The target was an EthD family reductase from Sphingomonadales: MATISVIYPQGEQAEFDFEYYQSQHLPLLTQRWGPMLAGVEALRGTATPDGREAPYLAIALLRFTSIEALKAATGGEHAAEIFADIPKFTNVRPIVQINEQVPYPARPRGLSA

The starting binder was a nanobody, numbered sequentially along its chain: QVKLEESGGGLVQAGRSLRLSCAASEHAFNAPLMGWFRQAPGKERESVAVIVTDFGFTSYADSVKGRFTISRDNAKKTLYLQMNSLKPEDTAVYYCAAQDMRYREFNSWGQGTQVTVSS

The predicted pose of the binder on its target:
């Protein structure tokens, strides 16, 4: 239930190599942290709903199987390798935080007589 | 003038400790990666310790794990290498280095400081 979000802000001089990210960085991350991950979502920013430039170039959500798995990953030998790869594909310094899921019902419960 | 400047090298007996310092410019100190490298005579330069500056993730060469510690002082803009249990094999010129965003390798280097470990 623990998630790391890695958010790359848009900027005037921002560069981001999505080909390297998709073909090199994401595979590295899943190869090293795969046993501890429940899922990875990588999102490319396209626009705001009113058609303006997206404020974030990319967002990654790294869902871990538990908070213990997250701590093992970030405190383990591969964290430096994964984060040291970032300068190879972007000049944007990411915003990184740990999150917990906010639970809610999947749909409203119906009423029937 | 210089962006990275090492100090603290010298002659030391095996088994003793030494702490290296690297004074860094604001730009170099704010790089996403900093590290210590070393080069012995006739050998290629090798990575000793690397730190991911934003979160403090570190990695070490196998030959120095458990003996060397990389750290930073943000107020002084200084990178450190604490070297314990020194061996004659640790004799080398030690370099402080930084790697900016969009570089595939470390791109800023100090002039180096000599460490000599006598047996």
């Amino acid at each position: 239930m623990a998630t790391i979000s890695v958010i790359y802000p848009q900027g005037e001089q921002a560069e981001f190599d999505f080909e390297y990210y998709q073909s090199q960085h994401l595979p590295l991350l899943t190869q090293r942290w795969g046993p501890m991950l429940a899922g990875v979502e990588a999102l490319r920013g396209t626009a705001t709903p009113d058609g303006r430039e997206a404020p974030y170039l990319a967002i990654a959500l790294l869902r871990f199987t538990s908070i213990e798995a997250l701590k093992a990953a970030t405190g383990g030998e591969h964290a430096a390798e994964i984060f040291a790869d970032i300068p190879k594909f972007t000049n944007v310094r990411p915003i990184v935080q740990i999150n917990e899921q906010v639970p809610y019902p999947a749909r409203p419960r119906g009423l029937s007589a | 003038q210089v962006k990275l400047e090492e100090s603290g090298g010298g002659l030391v007996q095996a088994g003793r400790s030494l702490r290296l310092s690297c004074a860094a410019s604001e730009h170099a100190f704010n790089a996403p990666l900093m590290g210590w490298f070393r080069q012995a005579p006739g050998k290629e330069r090798e990575s000793v310790a690397v730190i991911v500056t934003d979160f403090g993730f570190t990695s070490y060469a196998d030959s120095v794990k458990g003996r060397f510690t990389i750290s930073r002082d943000n107020a002084k803009k200084t990178l450190y290498l604490q070297m314990n249990s020194l061996k004659p094999e640790d004799t080398a010129v030690y370099y402080c280095a930084a790697q900016d965003m969009r570089y595939r390798e470390f791109n800023s280097w100090g002039q180096g400081t000599q460490v000599t470990v006598s047996s």

All structures, and all gains, losses and neutral effects, were computational estimates rather than measurements.

The first candidate changed methionine 101 to isoleucine in CDR3, where the methionine lay against the target's Pro87, Asn91 and Val92. Predicted binding was severely impaired, and the starting sequence remained the working design. No reliable placement emerged, perhaps because a branched side chain could not follow the path of the flexible methionine.

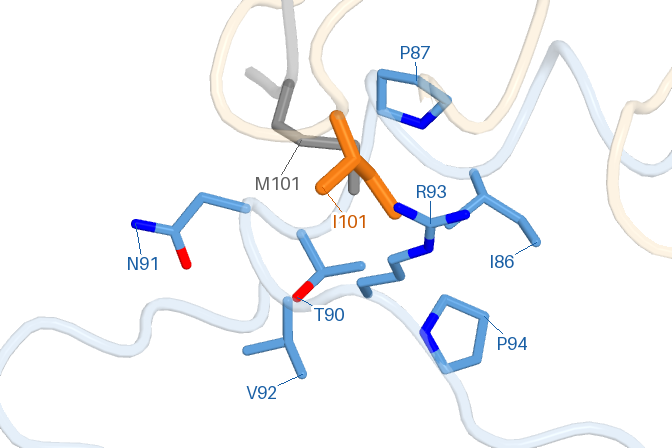
Methionine 101 (gray) to isoleucine (orange), with target residues in blue, including Pro87, Asn91 and Val92. Only one of the repeated predictions is pictured each time, with dashes for its possible hydrogen bonds; the discussion ignores those that don't recur across predictions.

Also in CDR3, tyrosine 103 to leucine replaced a residue that only grazed the target's Pro87. This was predicted to make the binder stick far less tightly. The complex could not be modelled with confidence, which so marginal a contact did not explain.

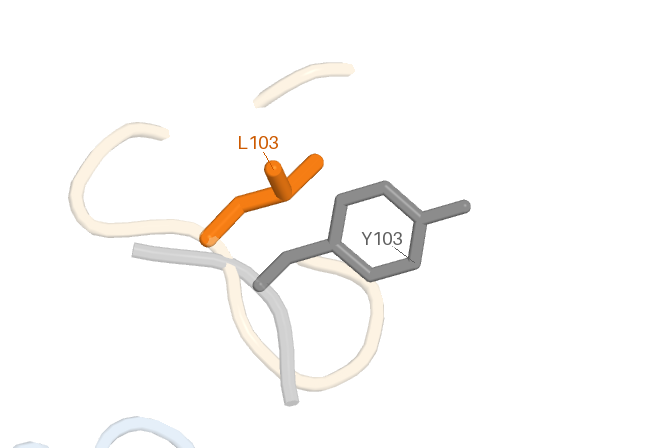
Tyrosine 103 to leucine, with no target residue near enough to draw.

Methionine 101 to leucine revisited the contact with the target's Pro87, Asn91 and Val92. The binder ended up binding worse in the prediction. Leucine touched Asn91 and Arg93 but not Pro87 or Val92, and binder Ala31 lost its backbone hydrogen bond to target Arg93. Both replacements suggested a need for a long, unbranched side chain.

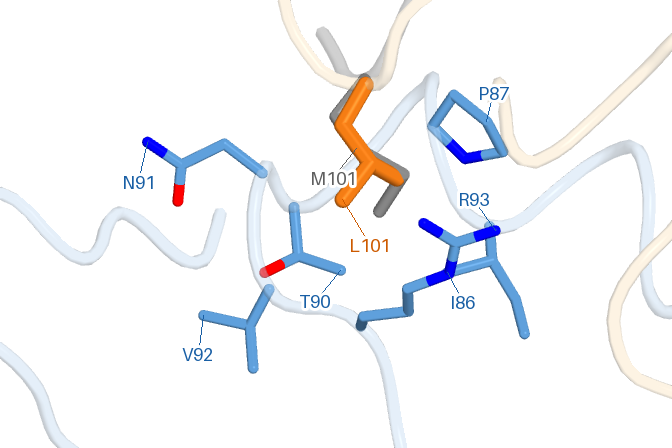
Methionine 101 to leucine, near target Pro87, Asn91, Val92 and Arg93.

In CDR2, aspartate 54 to tryptophan replaced a residue that rested against the target's Arg93 and formed a salt bridge with it. Computed binding was greatly diminished. The binding geometry became uncertain, plausibly because the arginine had lost its negatively charged partner.

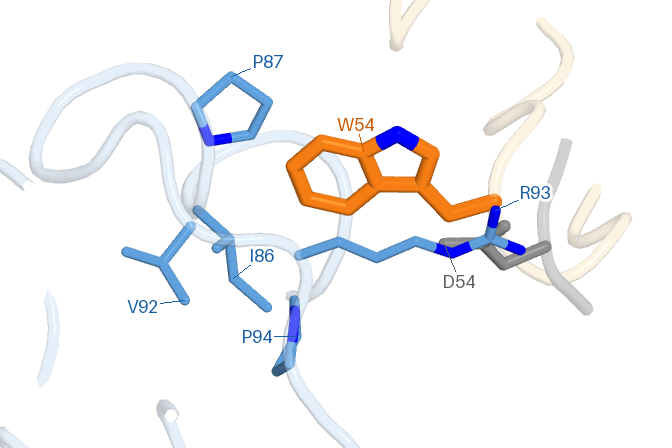
Aspartate 54 to tryptophan, near target Val92, Arg93 and Pro94.

Valine 52 to leucine enlarged a CDR2 side chain that sat against the target's helical Ala80 and Phe83. Binding was predicted to be badly impaired. No dependable complex was obtained, and the space beside the helix may have been too tight for the extra carbon.

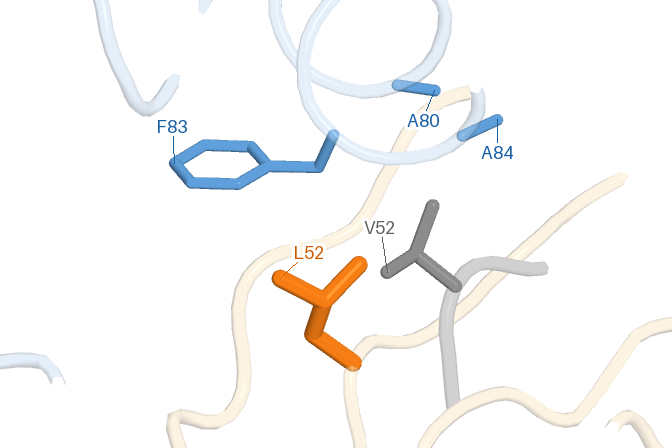
Valine 52 to leucine, near target Ala80, Phe83 and Ala84.

Phenylalanine 57 to leucine removed a CDR2 ring that covered the target's Thr74, Ala79, Ala80 and Phe83. The modelled binder stuck less tightly. Leucine reached only Ala79 and Phe83, while target Arg93 lost its hydrogen bond to binder Ala31 and its packing with binder Asp54. The broad ring probably filled this largely nonpolar patch better.

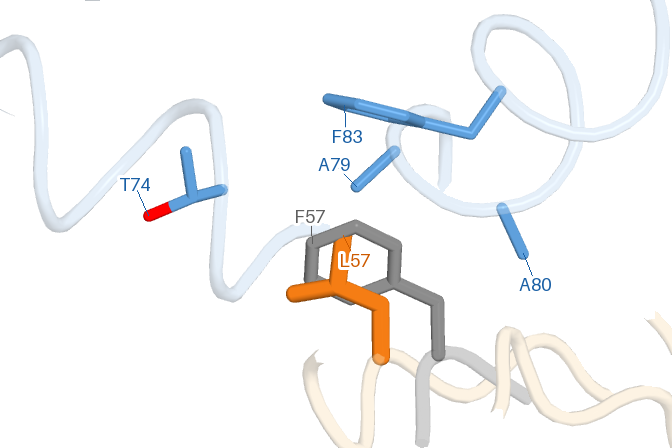
Phenylalanine 57 to leucine, near target Thr74, Ala79, Ala80 and Phe83.

Arginine 104 to aspartate reversed the charge of a CDR3 residue lying along the target's Lys88. The binder was predicted to bind far worse, and its position was unresolved. Although an acid might seem to suit a neighboring lysine, packing by a long side chain apparently mattered more.

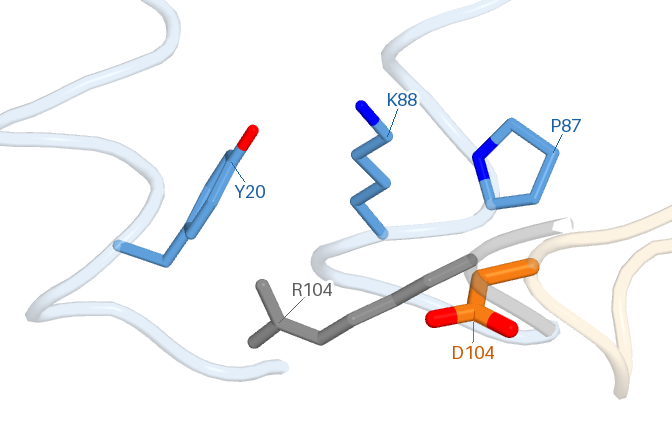
Arginine 104 to aspartate, near target Tyr20, Pro87 and Lys88.

Aspartate 54 to glycine deleted the side chain paired with the target's Arg93. Predicted binding fell sharply, with no trustworthy placement. Since removing bulk failed as adding it had, the lost charge was the likelier cause.

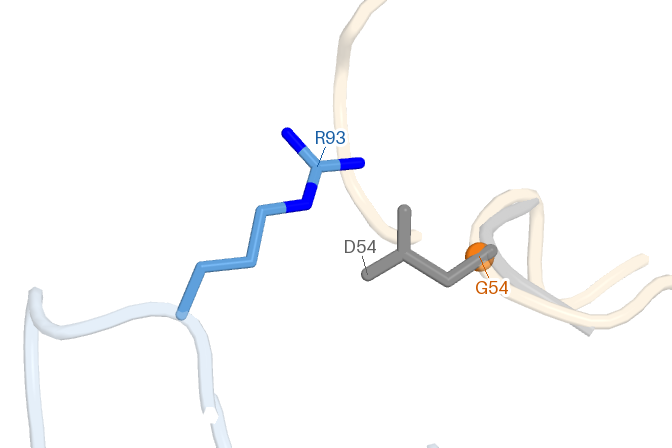
Aspartate 54 to glycine, laid onto the earlier design's pose, beside target Arg93.

In CDR1, asparagine 30 to tryptophan altered a residue whose backbone was hydrogen-bonded to the target's Arg93. Predicted binding was preserved, and the edit was not kept. That bond survived, presumably because it needed no particular side chain. Arg93 lost its bond to binder Ala31 and its packing with binder Asp54, at no evident net cost.

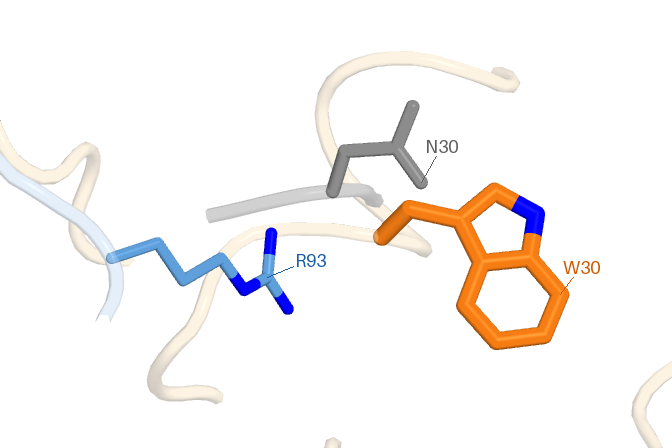
Asparagine 30 to tryptophan, beside target Arg93.

Arginine 104 to lysine retained the positive charge alongside the target's Lys88. This was predicted to make the binder stick much more tightly, and the candidate became the working design. Lysine kept the packing and added a backbone hydrogen bond with Lys88, possibly because its slimmer end let the loop settle closer. The gain came although binder Ala31 lost its bond, and Asp54 its packing, with target Arg93.

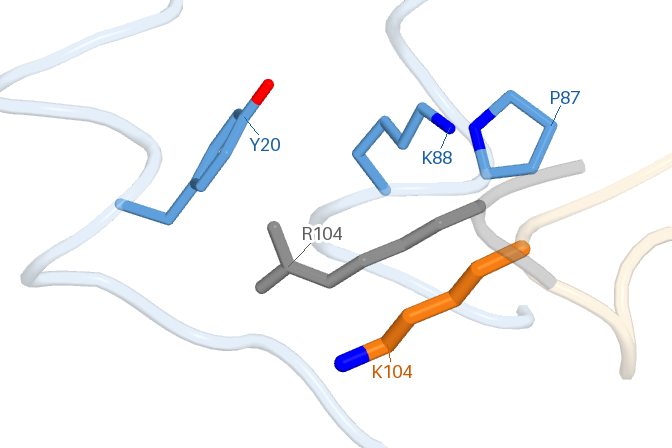
Arginine 104 to lysine, near target Tyr20, Pro87 and Lys88.

On this background, aspartate 54 to serine put a small, neutral hydroxyl in place of the salt bridge to the target's Arg93. The binder ended up far worse in predicted binding and could not be placed reliably. Polarity alone seemed no substitute for charge.

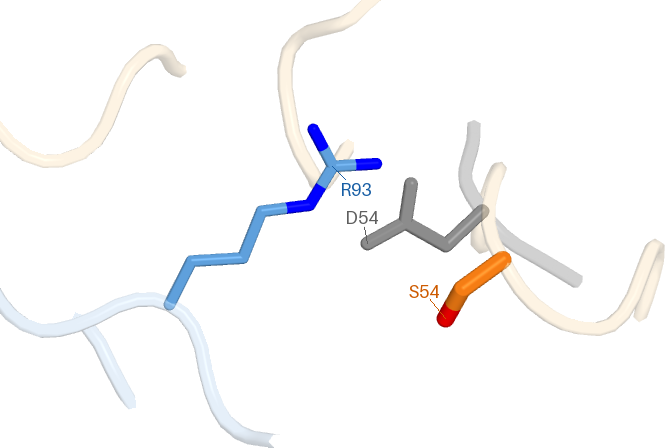
Aspartate 54 to serine, beside target Arg93.

Phenylalanine 55 to methionine changed a CDR2 residue in contact with the target's Phe83 and Val96. Computed binding was diminished. Methionine touched the same residues, so the contacts left the loss unexplained, though a rigid ring may have fitted better against Phe83.

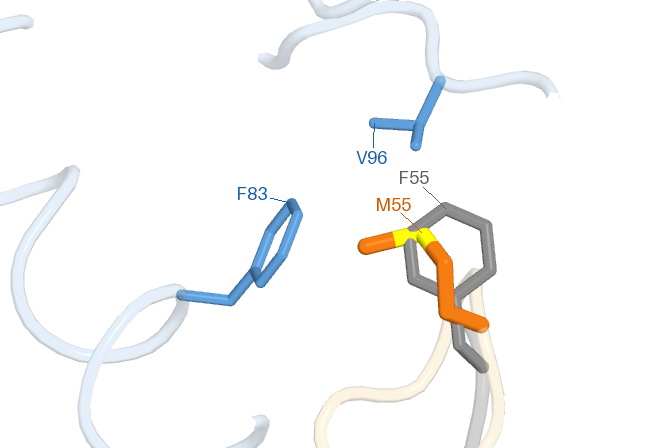
Phenylalanine 55 to methionine, near target Phe83 and Val96.

Proline 32 to tryptophan enlarged a CDR1 residue that touched only the target's Arg93. Predicted binding was improved, and the edit joined Lys104 in the working design. Tryptophan spread across target Phe83, Pro87, Arg93 and Pro94 and hydrogen-bonded to the Phe83 backbone. The indole likely suited this site by offering both a broad nonpolar face and a hydrogen-bond donor.

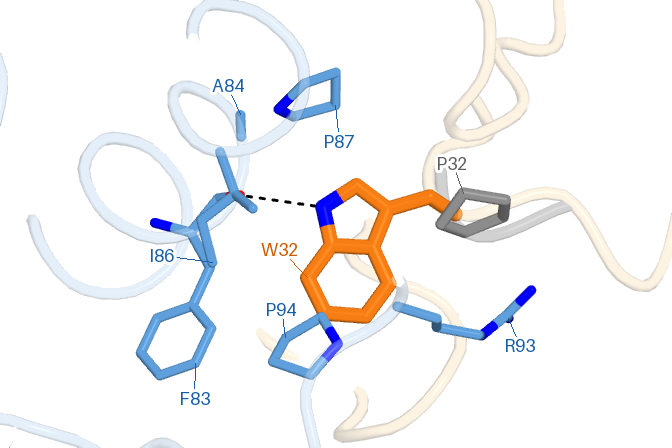
Proline 32 to tryptophan, near target Phe83, Pro87, Arg93 and Pro94.

Threonine 58 to valine removed a hydroxyl from a CDR2 residue that brushed the target's Glu77 and Ala80. The binder was expected to stick about as before, and threonine was retained. Valine only skimmed target Gly76 and Ala80, consistent with a peripheral position.

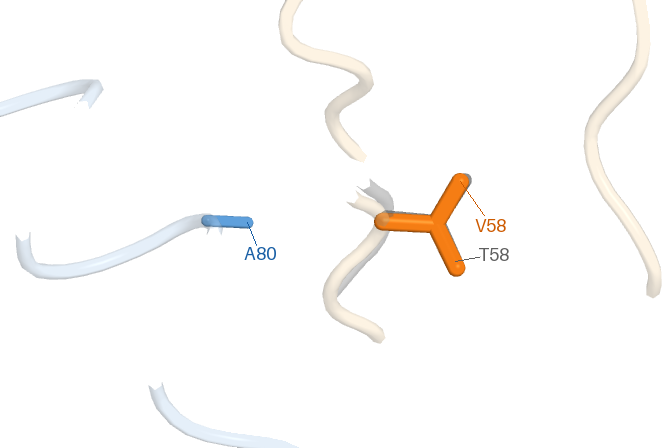
Threonine 58 to valine, beside target Ala80.

Lysine 104 to glycine stripped the side chain from the residue that lay against, and hydrogen-bonded with, the target's Lys88. Modelled binding ended up worse, so lysine stayed. Glycine lost the bond and scarcely met target Pro87 and Lys88, and new packing of binder Gln99 on Pro87 did not compensate. A long side chain again seemed useful here.

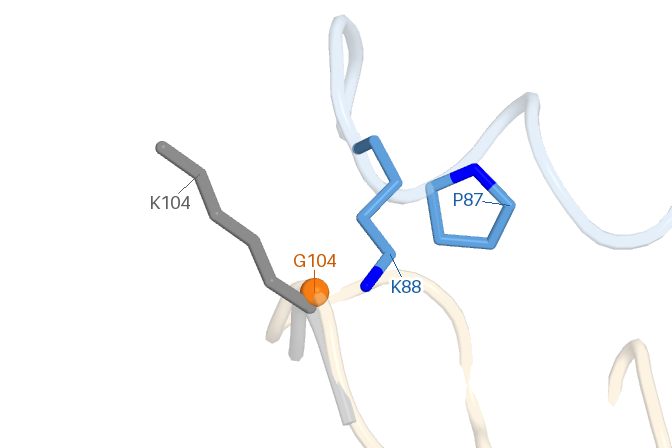
Lysine 104 to glycine, near target Pro87 and Lys88.

Serine 59 to asparagine lengthened a CDR2 residue in faint contact with the target's Glu77 and Ala80. Computed binding was essentially unchanged, and the edit was set aside. Asparagine gained a hydrogen bond to the Glu77 backbone, which may have merely replaced bonds to water.

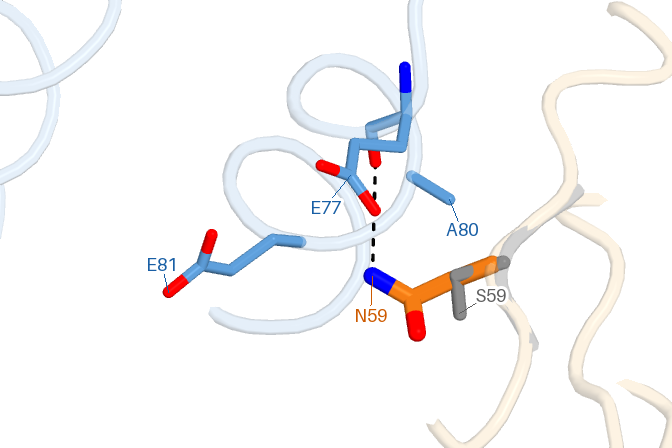
Serine 59 to asparagine, near target Glu77, Ala80 and Glu81.

Alanine 31 to aspartate introduced an acid in CDR1, where alanine now only grazed the target's Arg93. Predicted binding was preserved, and alanine was kept. The aspartate stayed just as peripheral and formed no salt bridge, suggesting that proximity to the arginine was not enough.

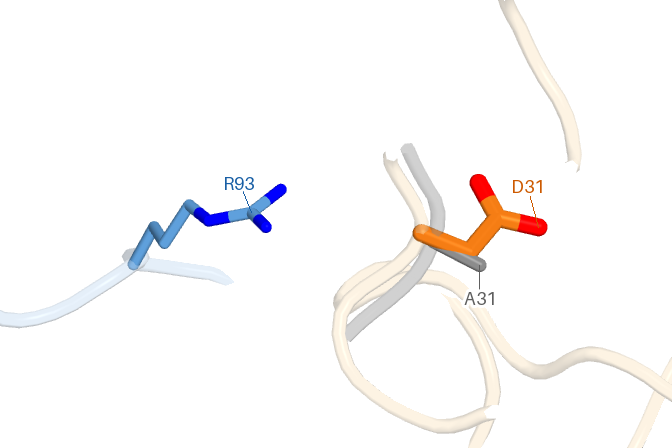
Alanine 31 to aspartate, beside target Arg93.

Glutamine 99 to tyrosine placed a ring at a CDR3 position in slight contact with the target's Pro87. This was predicted to make the binder stick far less tightly. Tyrosine settled against Pro87, but binder Lys104 lost both its hydrogen bond and its packing with target Lys88. The ring probably displaced a more valuable part of the loop.

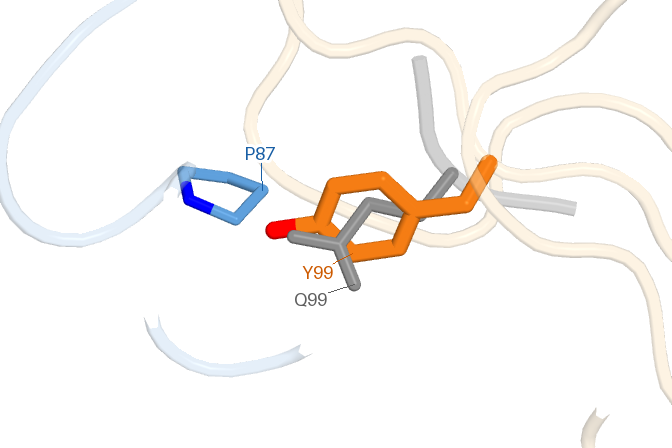
Glutamine 99 to tyrosine, beside target Pro87.

The best design overall carried arginine 104 to lysine and proline 32 to tryptophan. It was predicted to bind far better than the start, with a confidently modelled interface that also included a salt bridge from framework Lys65 to target Glu77.

Its sequence was: QVKLEESGGGLVQAGRSLRLSCAASEHAFNAWLMGWFRQAPGKERESVAVIVTDFGFTSYADSVKGRFTISRDNAKKTLYLQMNSLKPEDTAVYYCAAQDMRYKEFNSWGQGTQVTVSS

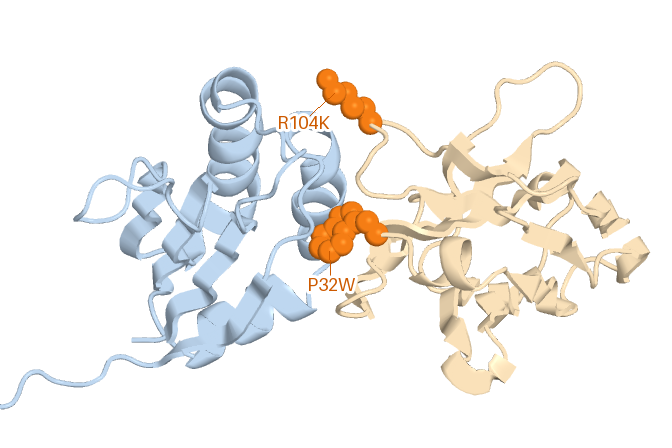
The final complex, with the target pale blue, the binder pale orange and the edited side chains, Trp32 and Lys104, as orange spheres.

Taken together, the predictions favored a binder that engaged the target's Arg93 with an acidic Asp54, supported by hydrogen bonds from Thr53 and the Asn30 backbone. Against the target's nonpolar surface around Ala80 and Phe83, they favored a compact Val52 and aromatic rings at binder positions 55 and 57, with Trp32 spanning target Phe83, Pro87, Arg93 and Pro94. In CDR3, they favored unbranched Met101 against target Pro87 and the Thr90 to Arg93 loop, lysine at 104 along target Lys88, and retention of Tyr103 despite its minimal contact.

The predictions disfavored neutralizing binder position 54, enlarging 52, branching 101, shortening 104, replacing the rings at 55, 57 or 103, and adding a ring at 99. Binder positions 30, 31, 58 and 59 tolerated the edits tried but offered no predicted gain.